The target is the divalent-cation tolerance protein CutA from a Gemmatimonadota bacterium.

Target sequence: MPGTEVVTVFVTAPGKEPALALARQVVEESLAACGNVIPNVTSVFRWDEKVNVEEEVLLMLKTSAVKSPALIARVAELHTYEVPEVLSVPVEDGFGPYLDWVHECTSGEAPPAPSVEKFDGRQ

Starting nanobody, numbered sequentially along the chain: EVQLVESGGGLVQPGRSLTLSCAASGSITSKNSMGWYRQAPGKQRELVAAIKNTVTLYADSVKGRFTISRDNAKNSIYLQMNSLRPEDTALYYCARHGVTGLSQAYWGQGTQVTVSS

The predicted pose of the binder on its target:
Amino acid sequence: MPGTEVVTVFVTAPGKEPALALARQVVEESLAACGNVIPNVTSVFRWDEKVNVEEEVLLMLKTSAVKSPALIARVAELHTYEVPEVLSVPVEDGFGPYLDWVHECTSGEAPPAPSVEKFDGRQ
Amino acid sequence: EVQLVESGGGLVQPGRSLTLSCAASGSITSKNSMGWYRQAPGKQRELVAAIKNTVTLYADSVKGRFTISRDNAKNSIYLQMNSLRPEDTALYYCARHGVTGLSQAYWGQGTQVTVSS
């Protein structure tokens, strides 16, 4: 079955602060609903004819499939690397209200407070 | 040999402004990603601002107060720092970012900014 029309976009970044700056910017622009900054990633890759090991950060962004191409392009523009890792993976299934919230945040409307998570005791 | 040289640091009072400059000894193009970083005593070096082509990115702590810019004709980037606070006190470094990894970056030797009354 086609999934949820939600994707997770994975980004590696040189540190927590550049990852956070990316996440803030694309969430503010409504290109992503949220991002998770996961520290302590060890990257192993070939460069300059040798295997390199670097400590990096993984950023996980959640967005709608419709916004994914724009998000990927924007992250690549903002990223400090010239050729950054920016890869999308489709979300097959998820908790309905969360998926709805992702779609709402990336529809170009002001992001709503999640109605199921609002807590002030006045309902 | 590519060399980055920062200037413009100094001692200033809170609320004042400074402009940092970074001159490169080789050519830089709009495609080269450049940035400003800072390191306060006892802390790790942190991103302040980056520029690639015309696109800019800022750390949350400086957004709205600091502006990065680039003049390719002068092989230079700049950091305009407004509304300075004591927590902005640090050694500020210019960098030319790597292609796929941080270890590929080139760094300047830094210029000190001290914000105190």

Every structure and effect reported here comes from a computer prediction of the interface, not from measurement.

Problem: Taking the starting nanobody as the reference, characterise the predicted binding outcome of L57D in its CDR2.

Solution: Impaired binding. The binder's L57 rests against A21 on a target helix, and with aspartate there the nanobody cannot be placed reliably. A charged group probably suits this nonpolar spot poorly. The reference changes only when a design beats it, so leucine stays.

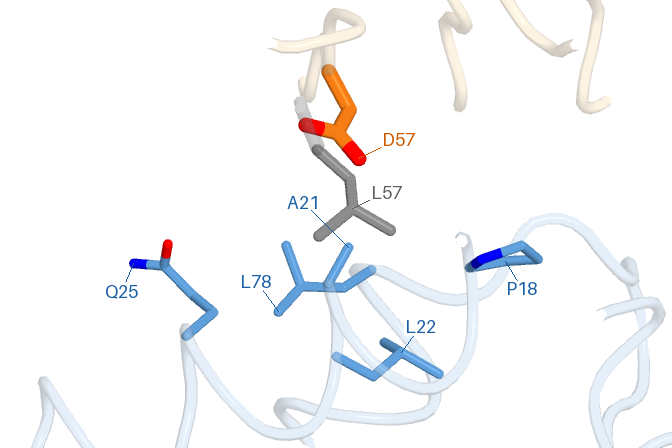
L57D near target A21, L22 and L78, with the old side chain gray, the new one orange and target residues blue. The close-ups each come from a single predicted structure, whose polar contacts are dashed; a bond that most other predictions lack is treated as absent in the text.

Problem: Is the S103T design, altered in CDR3, predicted to bind better than, worse than or the same as the reference?

Solution: About the same. Threonine keeps a hydroxyl and, like serine, hydrogen bonds to target E54. Backbone hydrogen bonds from this position to E54 and from binder L47 to target E17 disappear at little apparent cost. Serine stays.

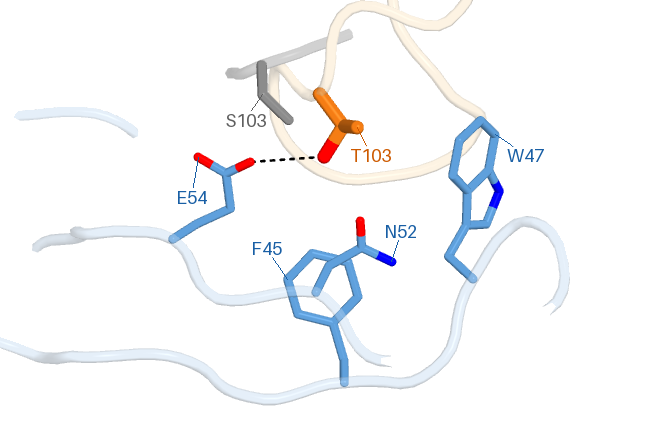
S103T beside target F45, W47, N52 and E54.

Problem: Describe the predicted binding consequence of Q104A in CDR3.

Solution: Decline. The binder's Q104 lies against the ring of target W47, while the alanine design has no dependable binding position. A methyl group may be too little to replace the long, polar glutamine, which is retained.

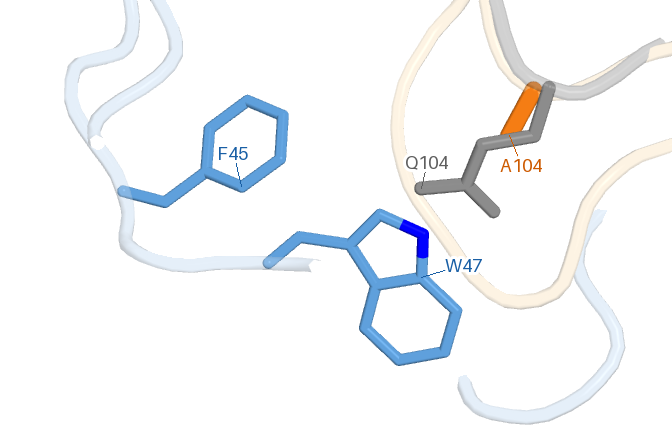
Q104A with target F45 and W47.

Problem: True or false: the Y58L design, altered in CDR2, is predicted to bind less tightly than the reference.

Solution: False; predicted binding is roughly equal. Tyrosine and leucine both only graze target A21, so the aromatic ring seems to contribute little to the interface. The reference keeps Y58.

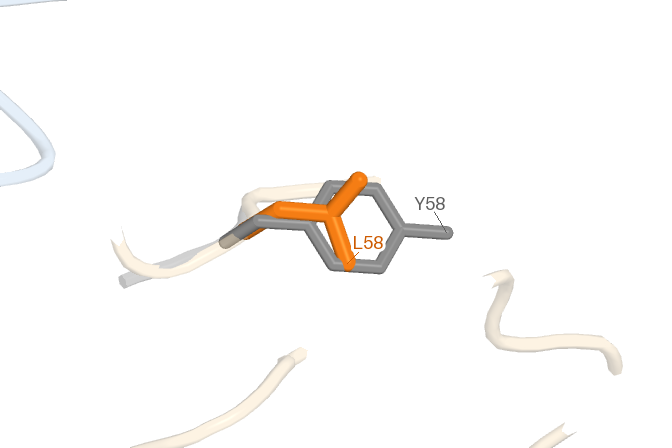
Y58L, with no target residue near enough to draw.

Problem: Characterise the modelled binding outcome of G101S in CDR3.

Solution: Improved binding. Glycine merely brushes target E54 and Y81, whereas serine offers a hydroxyl that hydrogen bonds to E54. Binder L102 and S103 lose their backbone bonds to that glutamate, so the new bond appears to be a worthwhile trade. This design becomes the reference.

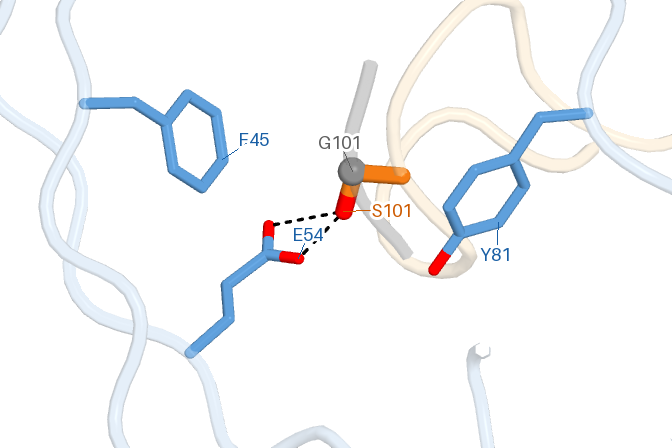
G101S among target F45, E54 and Y81.

Problem: Does S33D in CDR1 leave predicted binding better, worse or the same?

Solution: Worse. The binder's S33 sits against target T80 and hydrogen bonds to its backbone, and no convincing complex emerges with aspartate. A likely reason is that the site needs a small hydrogen bond donor, a role a carboxylate cannot fill. Serine stays.

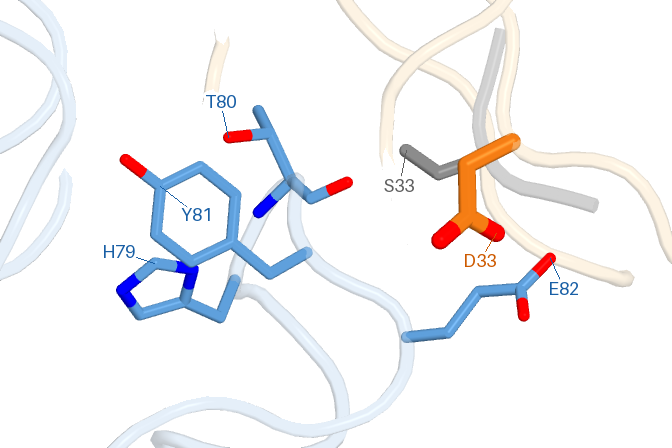
S33D beside target H79, T80, Y81 and E82.

Problem: Briefly describe the predicted binding consequence of pairing T56S in CDR2 with G98R in CDR3.

Solution: A steep decline. In the reference, T56 hardly reaches target L78, while G98 bonds backbone to backbone with target E82. The altered nanobody finds no reliable placement and is set aside. Arginine may crowd the close approach that glycine allows, but the effects of the two substitutions cannot be separated.

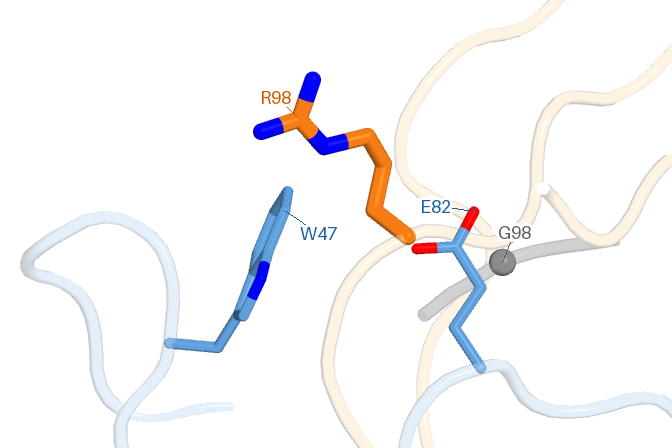
G98R with target W47 and E82.

Problem: True or false: K31I in CDR1 is expected to weaken binding relative to the reference.

Solution: False; expected binding is about level. The lysine makes only glancing contact with target E82, and isoleucine has no lasting partner. Binder K63 also loses its hydrogen bond to target Q25, without evident penalty. K31 remains in the reference.

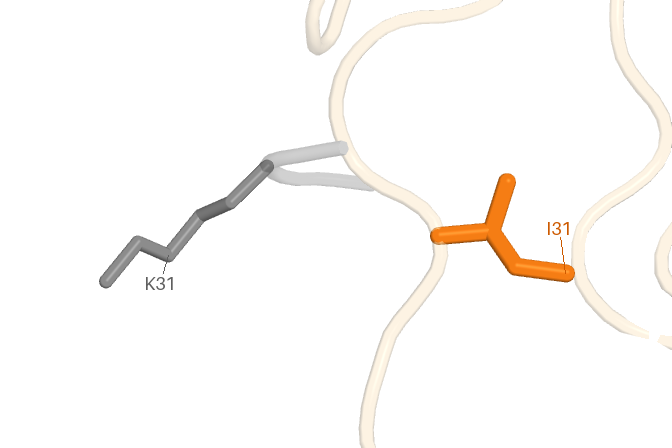
K31I, with the old binder overlaid on the new pose and no target residue close enough to show.

Problem: Characterise the predicted binding outcome of L102I in CDR3.

Solution: Essentially unchanged binding. Both isomers press against target P14, suggesting that either branched hydrocarbon can cover the proline ring. The isoleucine design adds a hydrogen bond from its backbone to target Y81, but gains no clear advantage, so leucine stays.

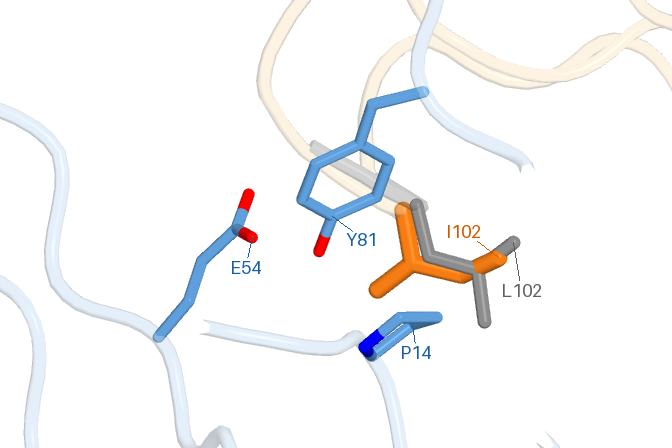
L102I near target P14, E54 and Y81.

Problem: Is the Q104W design better, worse or the same as the reference in predicted binding?

Solution: Worse. Tryptophan keeps the contact with target W47 and extends to target K50 and N52, but binder G98 loses its backbone bond to target E82. The bulky ring may shift CDR3, so touching more of the target need not help. The substitution is dropped.

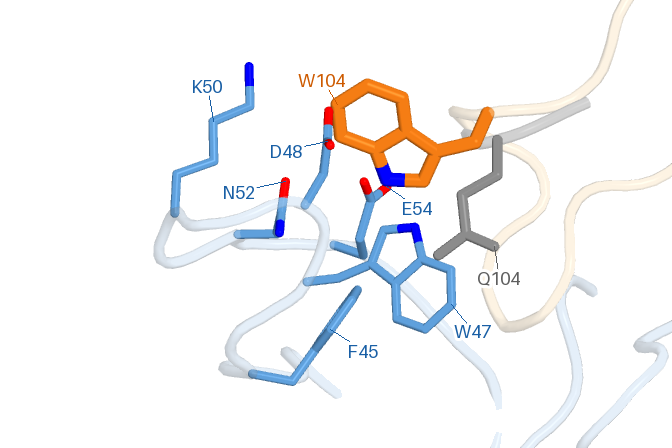
Q104W with target F45, W47, K50 and N52.

Problem: Briefly describe the computed binding consequence of A50L in CDR2 together with S101D in CDR3.

Solution: A large decline. The reference's A50 skims target T80 and its S101 hydrogen bonds to target E54, but the new design yields no trustworthy complex. Aspartate could repel E54, leucine could crowd T80, or both. Neither substitution is kept.

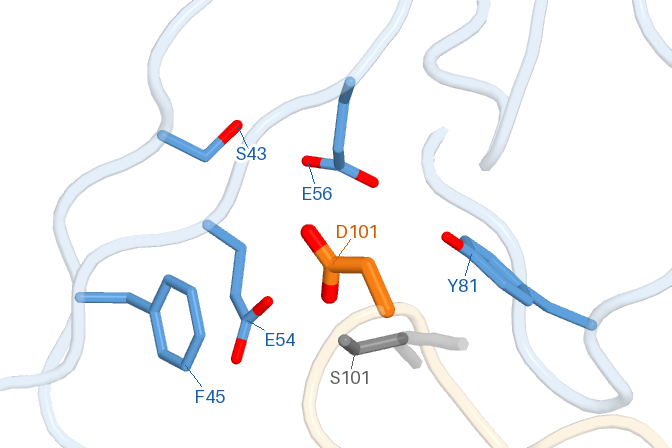
S101D among target F45, E54, E56 and Y81.

Problem: True or false: the V99Q design, altered in CDR3, is predicted to bind less tightly than the reference.

Solution: True, predicted binding is weaker. Valine nestles against target W47 and V83. Glutamine keeps the backbone bonds to target E82 and V83, but its packing shifts to W47 and E82, and binder G98 loses its bond to E82. A compact nonpolar side chain probably seats this stretch better, and valine stays.

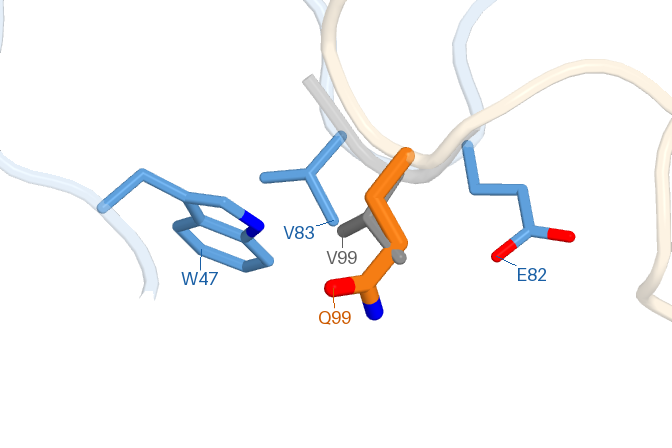
V99Q beside target W47, E82 and V83.

Problem: Characterise the predicted binding outcome of S33F in CDR1.

Solution: Severely impaired binding. Phenylalanine cannot make serine's hydrogen bond to the backbone of target T80, and the nanobody's placement becomes uncertain. Together with S33D, this suggests a snug site that needs a small donor. The reference is unchanged.

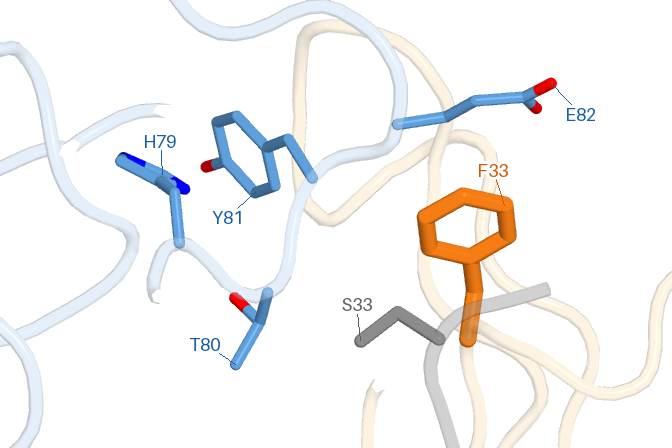
S33F with target H79, T80, Y81 and E82.

Problem: Is binding expected to be better, worse or the same with K52Q in CDR2?

Solution: Worse. The binder's K52 lies along target E77 and hydrogen bonds to the backbone of target A76, H79 and Y81, where a helix gives way to a loop. The glutamine design has no well-defined binding position. Its shorter, neutral side chain presumably cannot gather those carbonyl oxygens as lysine's charged tip does, so lysine stays.

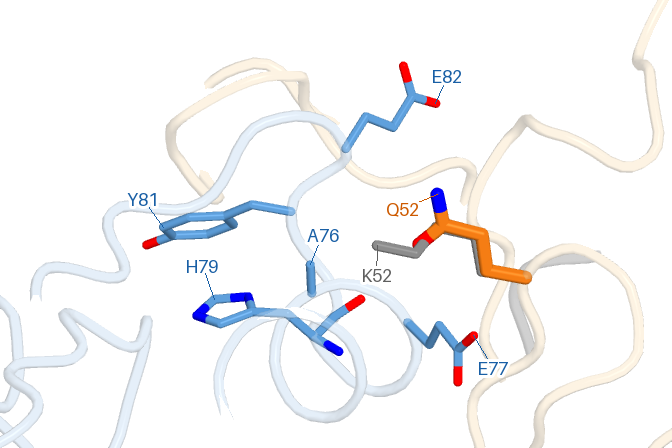
K52Q near target A76, E77, H79 and Y81.

Problem: Briefly describe the predicted binding consequence of H97N in CDR3.

Solution: A large improvement. Histidine and asparagine both touch target T80, so the local contact does not explain it. Elsewhere, binder L47 now meets T80 and binder L57 reaches target L78, suggesting that the smaller residue lets the surfaces settle closer. This design, carrying G101S and H97N, becomes the reference.

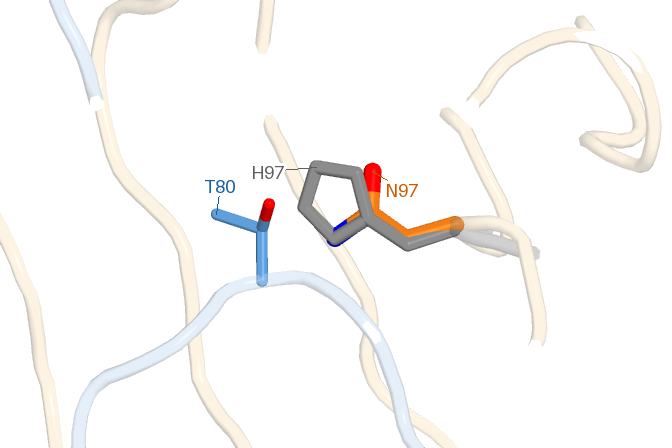
H97N beside target T80.

Problem: True or false: the Q104F design is predicted to bind less tightly than this new reference.

Solution: True, predicted binding is much weaker. Phenylalanine leans on target W47 just as glutamine does, so the contacts leave the drop unexplained. As with tryptophan, offering an aromatic partner to an aromatic target residue does not pay. Glutamine stays.

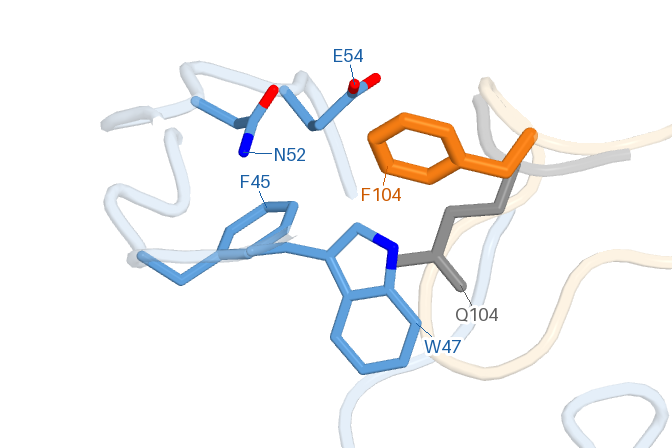
Q104F with target F45, W47, N52 and E54.

Problem: Characterise the modelled binding outcome of Q104A now that the reference carries G101S and H97N.

Solution: Greatly impaired binding. This time alanine is seen touching target W47, so that contact alone cannot account for glutamine's advantage. Since alanine, phenylalanine and tryptophan all fall short, the position may need glutamine's combination of reach, flexibility and polarity. It is again retained.

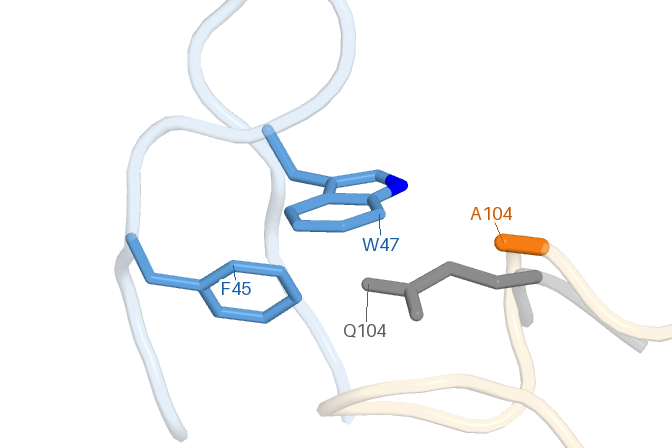
Q104A near target F45 and W47.

Problem: Is a design combining L57V in CDR2 and S101Y in CDR3 predicted to bind better than, worse than or the same as the reference?

Solution: Far worse. Leucine spans target A21, L22 and L78, but the shorter valine reaches only L78. Tyrosine keeps serine's contact with target F45 and adds target E56, while giving up the hydrogen bond to target E54. In the framework, binder D60 no longer packs against target R24, and binder K63 loses its links to target Q25 and E28. Either substitution could be responsible, and both are discarded.

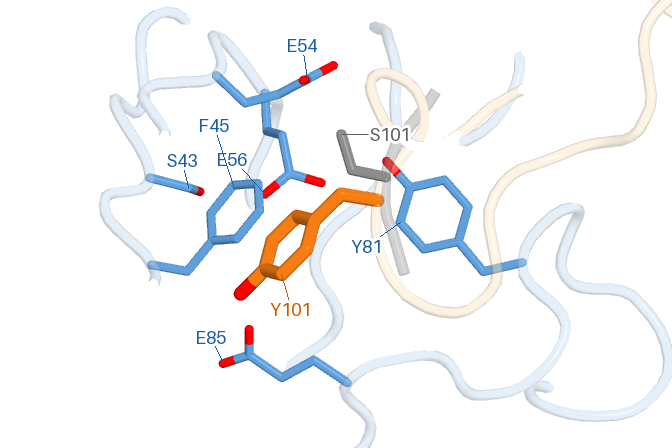
S101Y among target F45, E54, E56 and Y81.

Problem: Describe the predicted binding consequence of A59V in CDR2 together with T100R in CDR3.

Solution: Improvement. Alanine has no consistent partner, whereas valine reaches target E17. Threonine only brushes the target, whereas arginine lies against target F45 and W47 and forms a salt bridge with target E56. A long cationic side chain plausibly suits this mix of rings and acid, although the credit cannot be divided between the substitutions. Binder S101 and S103 lose their packing against target F45 and E54, respectively. Both substitutions enter the reference.

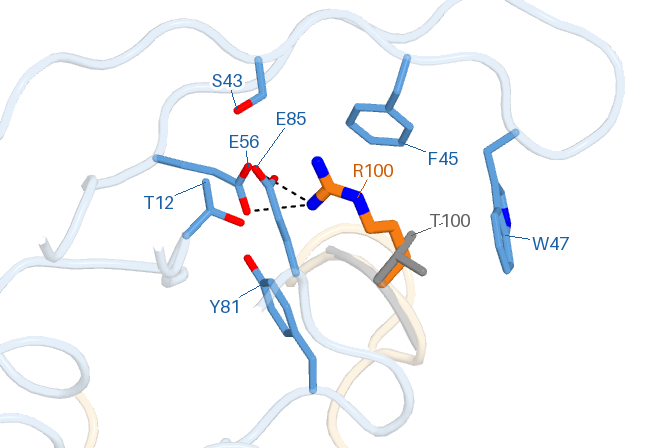
T100R with target F45, W47, E56 and Y81.

The best design overall carries A59V, H97N, T100R and G101S, and its predicted binding is far better than that of the starting nanobody.

Final sequence: EVQLVESGGGLVQPGRSLTLSCAASGSITSKNSMGWYRQAPGKQRELVAAIKNTVTLYVDSVKGRFTISRDNAKNSIYLQMNSLRPEDTALYYCARNGVRSLSQAYWGQGTQVTVSS

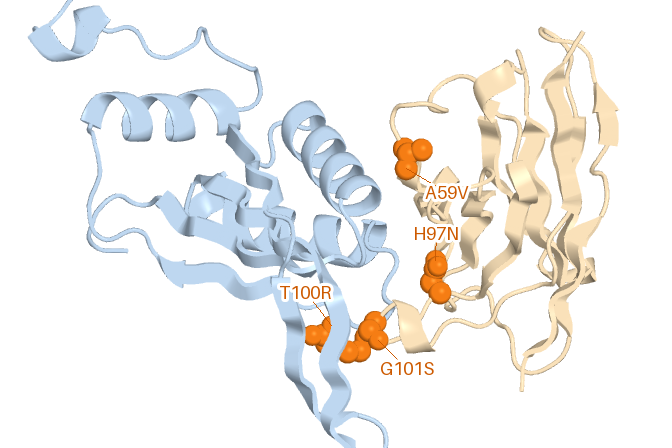
The whole final complex, with the target pale blue, the binder pale orange and side chains that differ from the start as orange spheres.

The predictions favor a binder that fits closely against the target loop from H79 to V83. On the binder, that means a small hydrogen bond donor at 33, lysine at 52 to reach backbone carbonyls, and asparagine over histidine at 97. Binder G98 and V99 pair with the loop's backbone, and the compact, nonpolar valine also covers target W47 and V83.

Along the target's strands, the aromatic F45 and W47 lie beside the acidic E54 and E56. Here the favored binder has small hydroxyl side chains at 101 and 103 for E54 and glutamine at 104 against W47. It also has arginine at 100, whose benefit is seen only together with valine at 59. Leucine or isoleucine at binder position 102 covers target P14 nearby.

On the target's helices, the favored design sets L57 on the nonpolar patch of target A21, L22 and L78, while framework D60 and K63 pair with the opposite charges of target R24 and E28. Binder positions 31 and 58 contribute little contact and tolerate the substitutions tried.

The predictions argue against aspartate at binder positions 33 and 57, phenylalanine at 33, glutamine at 52 or 99, and alanine or a large ring at 104. They also disfavor T56S with G98R, A50L with S101D, and L57V with S101Y, though each of these is judged only as a pair.